Mutating a minibinder against a MaoC family dehydratase domain

The target was a MaoC family dehydratase N-terminal domain-containing protein from Bdellovibrionota. Its site comprised an exposed β-strand edge and the helices and loops around it. All structures and binding outcomes here were computed, and none was measured.

Target sequence: MSPPMDGLKSQIGRLSSERKVTLSGTEMRDFATCVKATVGATSHSPISSVAIPTVFTIFRQGEFELMDALGIQLKQVLHAEQEYELKAPLSPSEEIRFVTRLASVVEKKSKTANMAFMAFETDFVRVADEVTVATARSTMVYRELLG

Starting minibinder, 94 residues: MYLKPKLIDDEFEFDEEFEKQKKIVLEEIDEYSKLLLFLMKQFGIDVKDEKDAVEKIKEKLEKPKDEDEKALLMMIMSSFILDIALAKIFQEKQ

Predicted starting complex, target first:
């Protein structure tokens, strides 16, 4: 087997390309509805009162880019953990830039596979004032089947 | 604010975890059918609406075509469960 696993640890620190997006108030509200997030009764708050950390999961392009560059196919990967740190409110139509890095690789062994727990970390930065509005850490399990 | 739900630990086995997640998803699927629709589209499954998404995911979970589809379904299920958990934790912390 020509395993990407043997070289994964050497790739810690690898960055995706930088991306920019604008998230509309409609998109933020639609995602909140998908996960049954509650909007406050008065609705005076900007969309940030319904800014659900999972809305940032639609911006997984850096993680997919890095996995592709590492030779990792989606059929070999499972989503094990999702962490967010919410640092500042986000208003609709603000431009956000983000970049993802391969932050850690921890190897484990199961009965049927060699496994690597890969953590991908993404910083979401508001372009207008350079404020980090959120950070994300996605833990993906890469499986290399024994056999 | 930190949100950190965990679904899979380092002692899982794929087939056991697949069946465990299948049970969880099928229990939540009617309530969170909009999320299911979103995720199926995100991962490239052609679905028209919430009803179609629910019908297709039930069919695919019952009899996945091959190991590639089973793995894709696992990604969808894991994302579904994690997104629900994140939203609930966020709501509790407000």
């Amino acid at each position: 087997m020509s395993p990407p696993m043997d070289g994964l640890k050497s790739q810690i620190g690898r960055l995706s390309s930088e991306r920019k997006v604008t998230l509309s108030g409609t998109e933020m509200r639609d995602f909140a509805t998908c996960v049954k997030a509650t909007v406050g009764a008065t609705s005076h708050s900007p969309i940030s009162s319904v800014a659900i950390p999972t809305v940032f999961t639609i911006f997984r392009q850096g993680e997919f880019e890095l996995m592709d560059a590492l030779g990792i196919q989606l059929k070999q990967v499972l989503h094990a953990e999702q962490e967010y740190e919410l640092k500042a409110p986000l208003s609709p139509s603000e431009e956000i830039r983000f970049v993802t890095r391969l932050a850690s690789v921890v190897e484990k062994k199961s009965k049927t596979a060699n496994m690597a727990f890969m953590a991908f970390e993404t910083d979401f930065v508001r372009v207008a004032d350079e404020v980090t509005v959120a950070t994300a850490r996605s833990t993906m399990v890469y499986r290399e089947l024994l056999g | 604010m930190y949100l950190k739900p965990k679904l899979i630990d380092d002692e899982f086995e794929f087939d056991e975890e697949f069946e465990k997640q299948k049970k969880i998803v099928l229990e939540e699927i009617d309530e969170y059918s909009k999320l299911l629709l979103f995720l199926m589209k995100q991962f490239g499954i052609d679905v028209k609406d919430e009803k179609d998404a629910v019908e297709k995911i039930k069919e695919k979970l019952e009899k996945p075509k091959d190991e590639d589809e089973k793995a894709l379904l696992m990604m969808i299920m894991s994302s579904f469960i994690l997104d629900i958990a994140l939203a609930k934790i966020f709501q509790e912390k407000q």

The binder's N-terminal strand paired with the target strand spanning A80 to L86, while its first and third helices lay against the neighbouring surface. Each variant was compared with the parent, the best design up to that point.

1. I8→L left predicted binding about the same. In the loop after the binder's strand, leucine packed against target L78 and A80 and made a backbone hydrogen bond with A80, just as isoleucine had. The parent was kept.

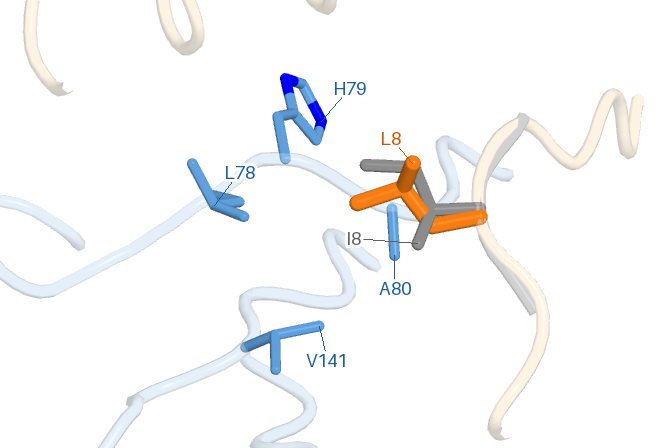
I8→L near target L78, H79, A80 and V141, with the old side chain gray, the new one orange and target residues blue. Here and below, any dashes link polar atoms that lie close in one sampled model; only those that persist from model to model count as bonds in the text.

2. L3→M had a neutral predicted effect. Methionine preserved this strand position's backbone bond with target Y84 and its packing on P53, and also reached target L86. The flexible hydrophobic side chain appeared to fit without advantage, and leucine stayed.

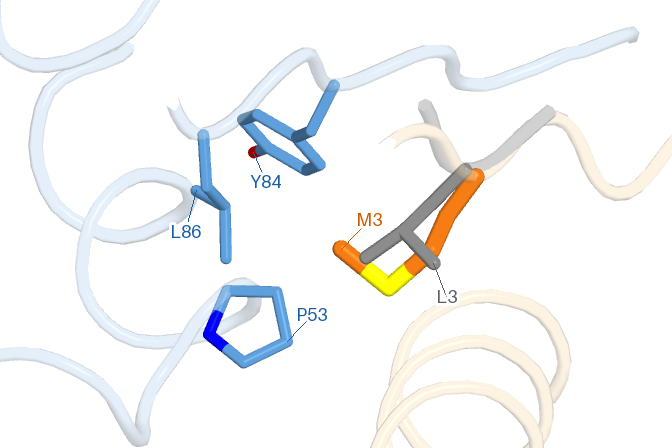
L3→M beside target P53, Y84 and L86.

3. D10→T barely altered the modelled interaction and was not kept. This loop residue still lay against target K108 and F117 but lost its salt bridge to K108, while binder E13 lost a hydrogen bond to target T112. Neither polar link seemed essential.

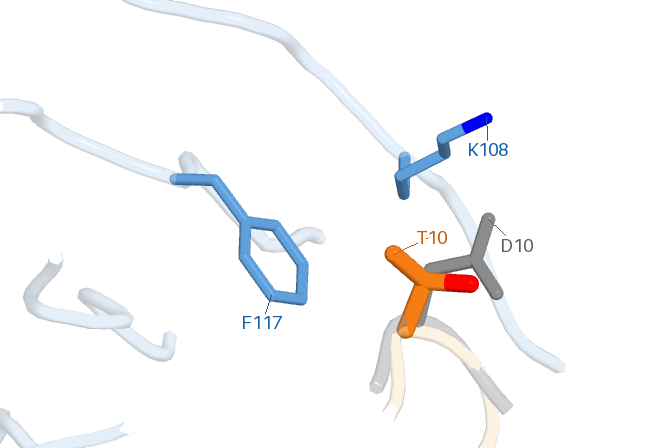
D10→T beside target K108 and F117.

4. D83→I produced a large predicted loss and was discarded. The aspartate, in the third helix, had only grazed target F31, V35, T54 and T57. The variant could not be placed reliably, so the cause was uncertain; a branched, nonpolar side chain may have crowded the spot or removed useful polarity.

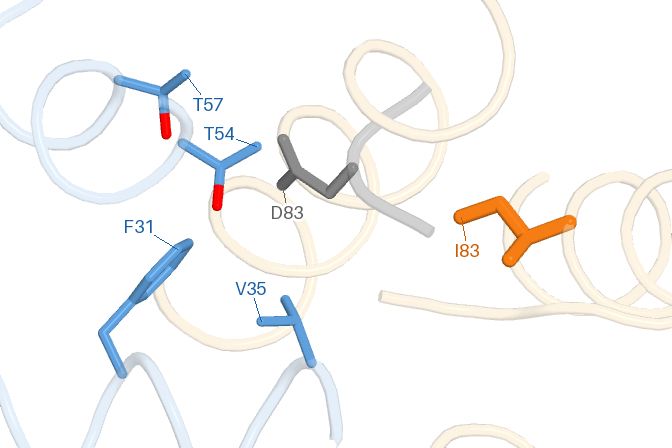
D83→I laid onto the parent's pose, near target F31, V35, T54 and T57.

5. L35→H was predicted to bind far worse. Leucine in the first helix had rested on target C34 and V35, whereas the variant had no dependable binding position. A polar ring probably suited this hydrophobic patch poorly, and leucine was retained.

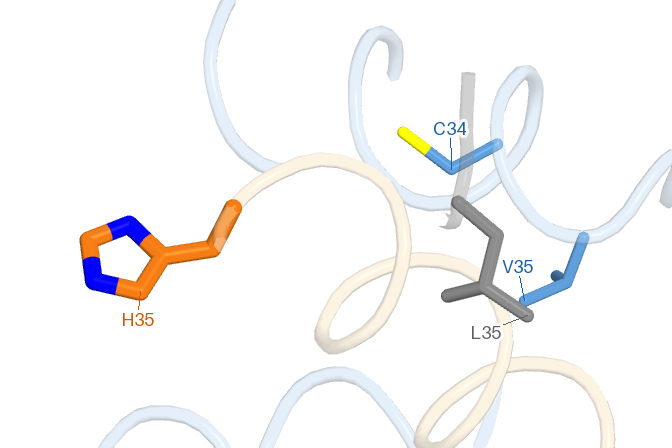
L35→H laid onto the parent's pose, beside target C34 and V35.

6. K6→E was predicted to diminish binding and was dropped. The strand lysine had lain against target E81, but glutamate found no stable partner. The binder shifted: M1 lost its backbone pairing and packing with target L86, and Y2 its packing on target E85. Repulsion from the acidic target strand was a plausible cause.

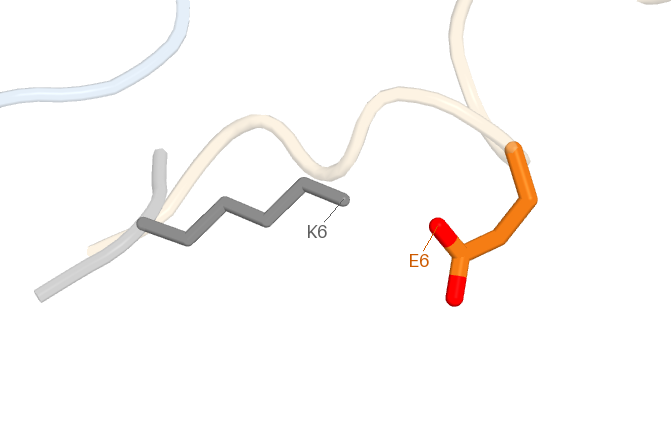
K6→E, with the parent laid onto the new pose and no target residue near enough to draw.

7. With L3→Y, the modelled interaction got weaker. Tyrosine made the same contacts as methionine had, with target P53, Y84 and L86, but binder F90 lost its packing on target L86. The rigid ring may have crowded its neighbour where the aliphatic side chains had not. Leucine again stayed.

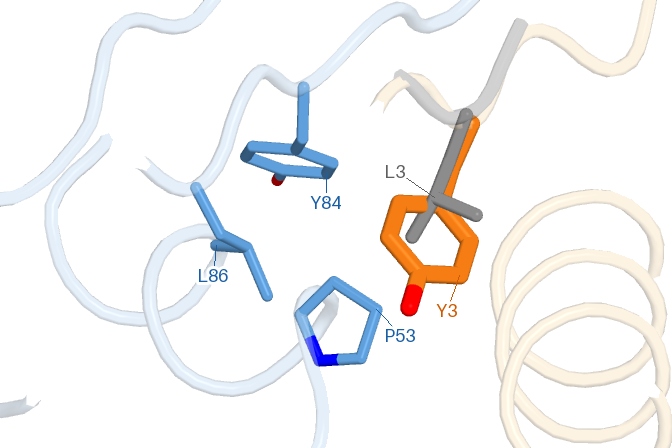
L3→Y beside target P53, Y84 and L86.

8. D10→M brought no clear predicted gain or loss. Like threonine, methionine packed against target K108 and F117, without the salt bridge or the bond from binder E13 to target T112. This reinforced the inference that the charge was optional. The parent stood.

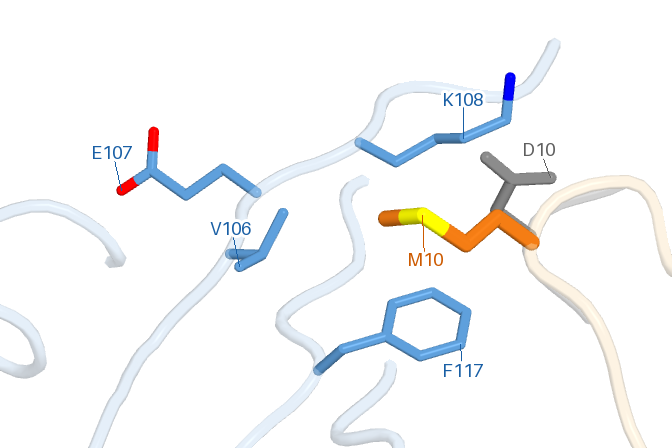
D10→M near target V106, E107, K108 and F117.

9. F43→Y was predicted to bind about as well as the parent. In the first helix, phenylalanine had only brushed target F64; tyrosine packed on F64 and L74 and hydrogen-bonded to target R60. Other packing appeared nearby, while binder E13 lost its bond to target T112. The added contacts brought no net benefit, and the mutation was set aside.

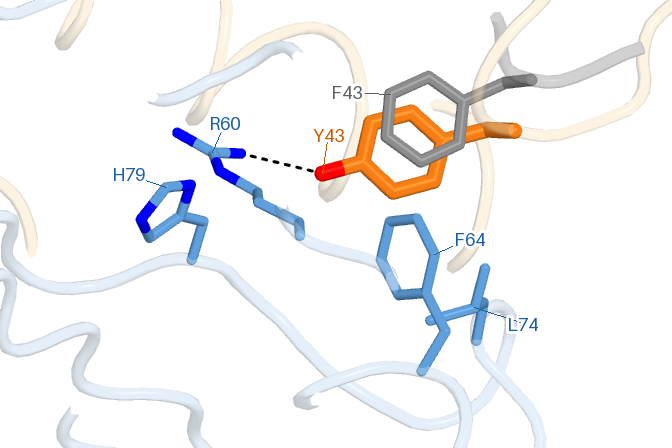
F43→Y among target R60, F64, L74 and H79.

10. For Q94→W, the predicted effect was negative. The C-terminal glutamine had scarcely reached target S49, whereas tryptophan packed against it, and binder Q91 gained a hydrogen bond to target T38. These contacts did not explain the loss, though a large aromatic may have been ill suited to a serine-rich loop. Glutamine remained.

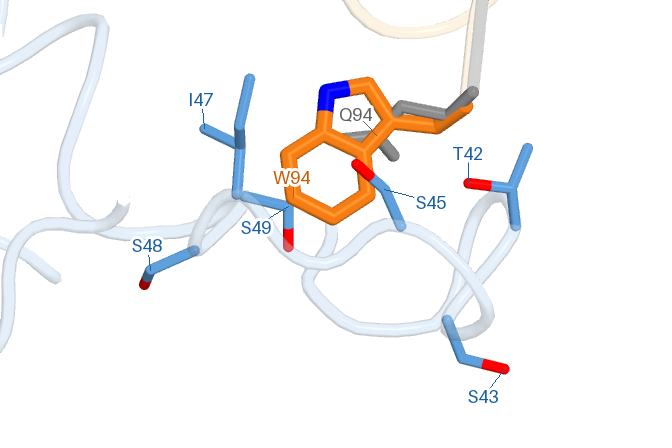
Q94→W near target T42, S43, S45, I47, S48 and S49.

11. L82→Y was predicted to boost binding. Leucine in the third helix had packed only on target H79. Tyrosine packed on target H79, E81 and Q82 and hydrogen-bonded to the backbone of H79, A80 and E81. A ring tipped with a hydroxyl could both cover the strand and engage its polar main chain, which probably outweighed packing lost by binder F14, M75 and L86. This variant became the parent.

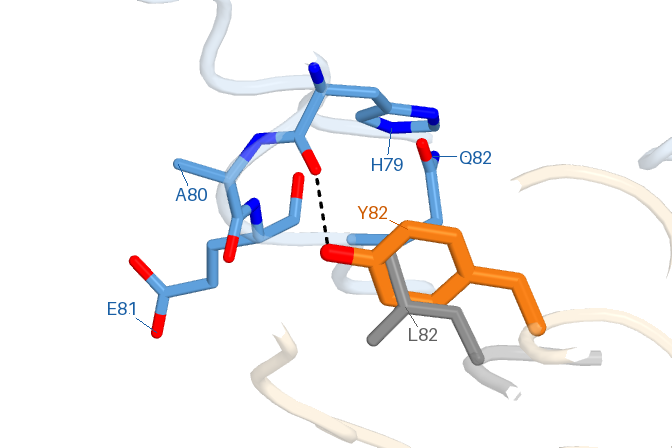
L82→Y beside target H79, A80, E81 and Q82.

12. P5→A gave a predicted gain. Both residues made a backbone hydrogen bond with target Q82. Elsewhere, binder L86 regained its packing on Q82 and binder F90 reached target I52, although binder D83 lost a bond to target T57. Proline restricts the backbone and lacks an amide hydrogen, so alanine may have let the strand settle more comfortably. The new parent carried L82→Y/P5→A.

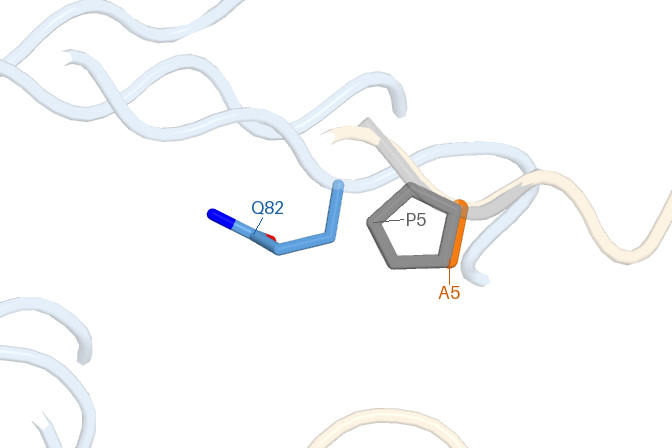
P5→A beside target Q82.

13. E31→D made little difference to predicted binding. This first-helix residue kept its backbone hydrogen bond to target K36, but the shorter side chain no longer packed against it. That packing appeared to matter little, and the parent was unchanged.

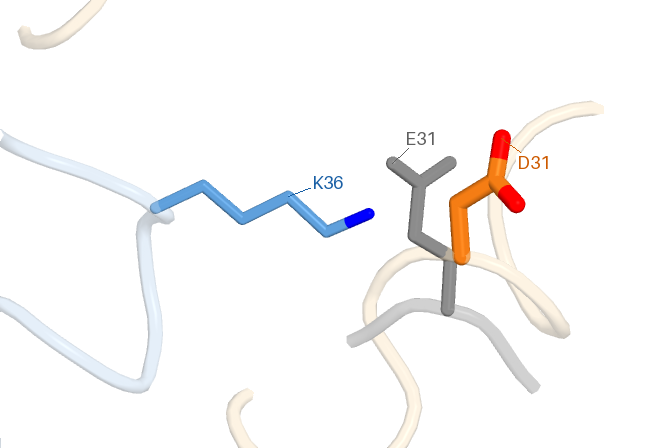
E31→D beside target K36.

14. After Y2→K, the modelled interaction was about as strong as before. Lysine packed on target E85 but lacked tyrosine's hydrogen bond to it, and no salt bridge appeared despite the opposite charges. New hydrogen bonds from binder E11 and D83 to target S110 and T57, respectively, may have compensated. Tyrosine was kept.

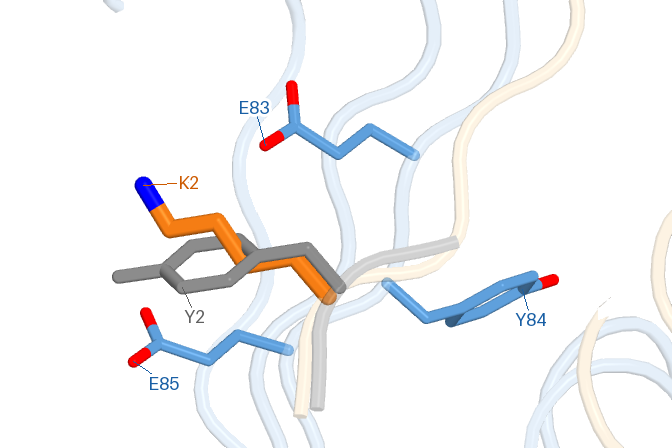
Y2→K along target E83, Y84 and E85.

15. A87→S was predicted to diminish binding sharply and was rejected. Alanine in the third helix had sat against target V35, and with serine no trustworthy complex emerged. Even a small hydroxyl may have been costly against this nonpolar surface.

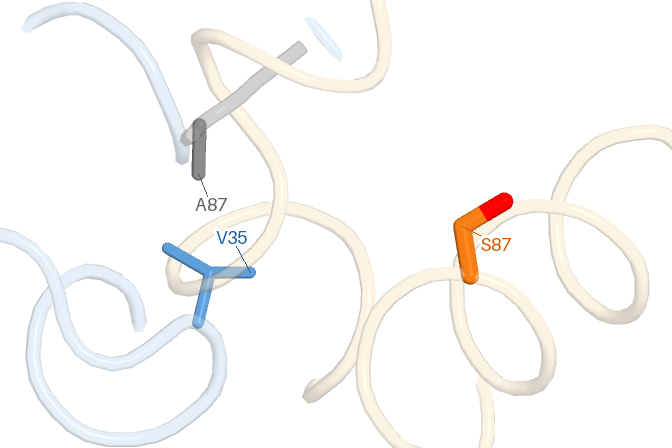
A87→S laid onto the parent's pose, beside target V35.

16. F90→Y left predicted binding essentially level. At this third-helix position, tyrosine kept the packing on target I52 and L86, added P53, and hydrogen-bonded to target S45 and the backbone of I47. The new bonds may merely have offset the cost of taking the hydroxyl out of water. Phenylalanine stayed.

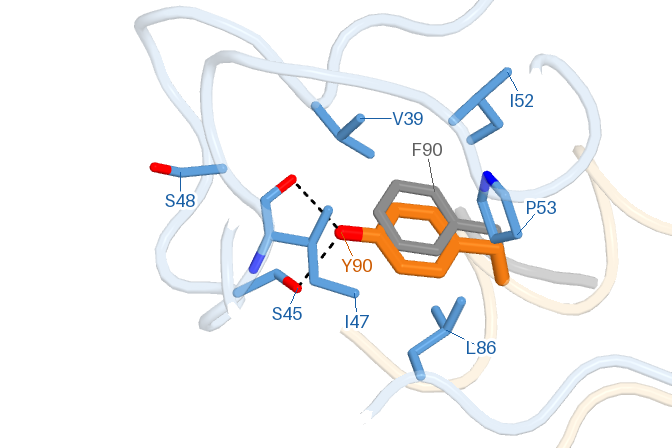
F90→Y among target V39, S45, I47, S48, I52, P53 and L86.

The best design overall carried L82→Y/P5→A. It was predicted to bind far better than the starting design, and its interface was modelled with confidence.

Final sequence: MYLKAKLIDDEFEFDEEFEKQKKIVLEEIDEYSKLLLFLMKQFGIDVKDEKDAVEKIKEKLEKPKDEDEKALLMMIMSSFIYDIALAKIFQEKQ

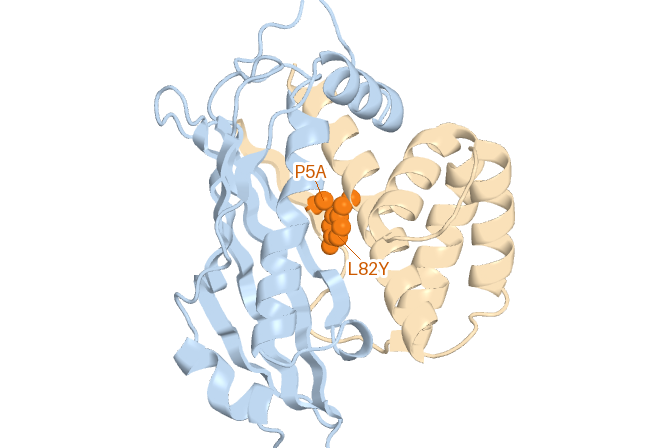
The final complex, with the target pale blue, the binder pale orange and the mutated side chains A5 and Y82 as orange spheres.

For this target, the predictions favored a binder strand paired with the backbone of target A80, Q82, Y84 and L86. Along that strand they preferred leucine or methionine to tyrosine at position 3, alanine to proline at 5, and lysine to glutamate at 6, facing target E81. From the binder's third helix, tyrosine at 82 was favored, reaching the target backbone from H79 to E81.

Around target V35, the predictions favored keeping the binder's nonpolar L35 and small, nonpolar A87, together with D83. Histidine, serine and isoleucine at those respective positions caused the largest predicted losses and were the main mutations to avoid, followed by the unfavorable strand mutations and tryptophan at 94. Binder positions 2, 8, 10, 31, 43 and 90 tolerated the replacements tried, and extra contacts alone did not reliably improve predicted binding.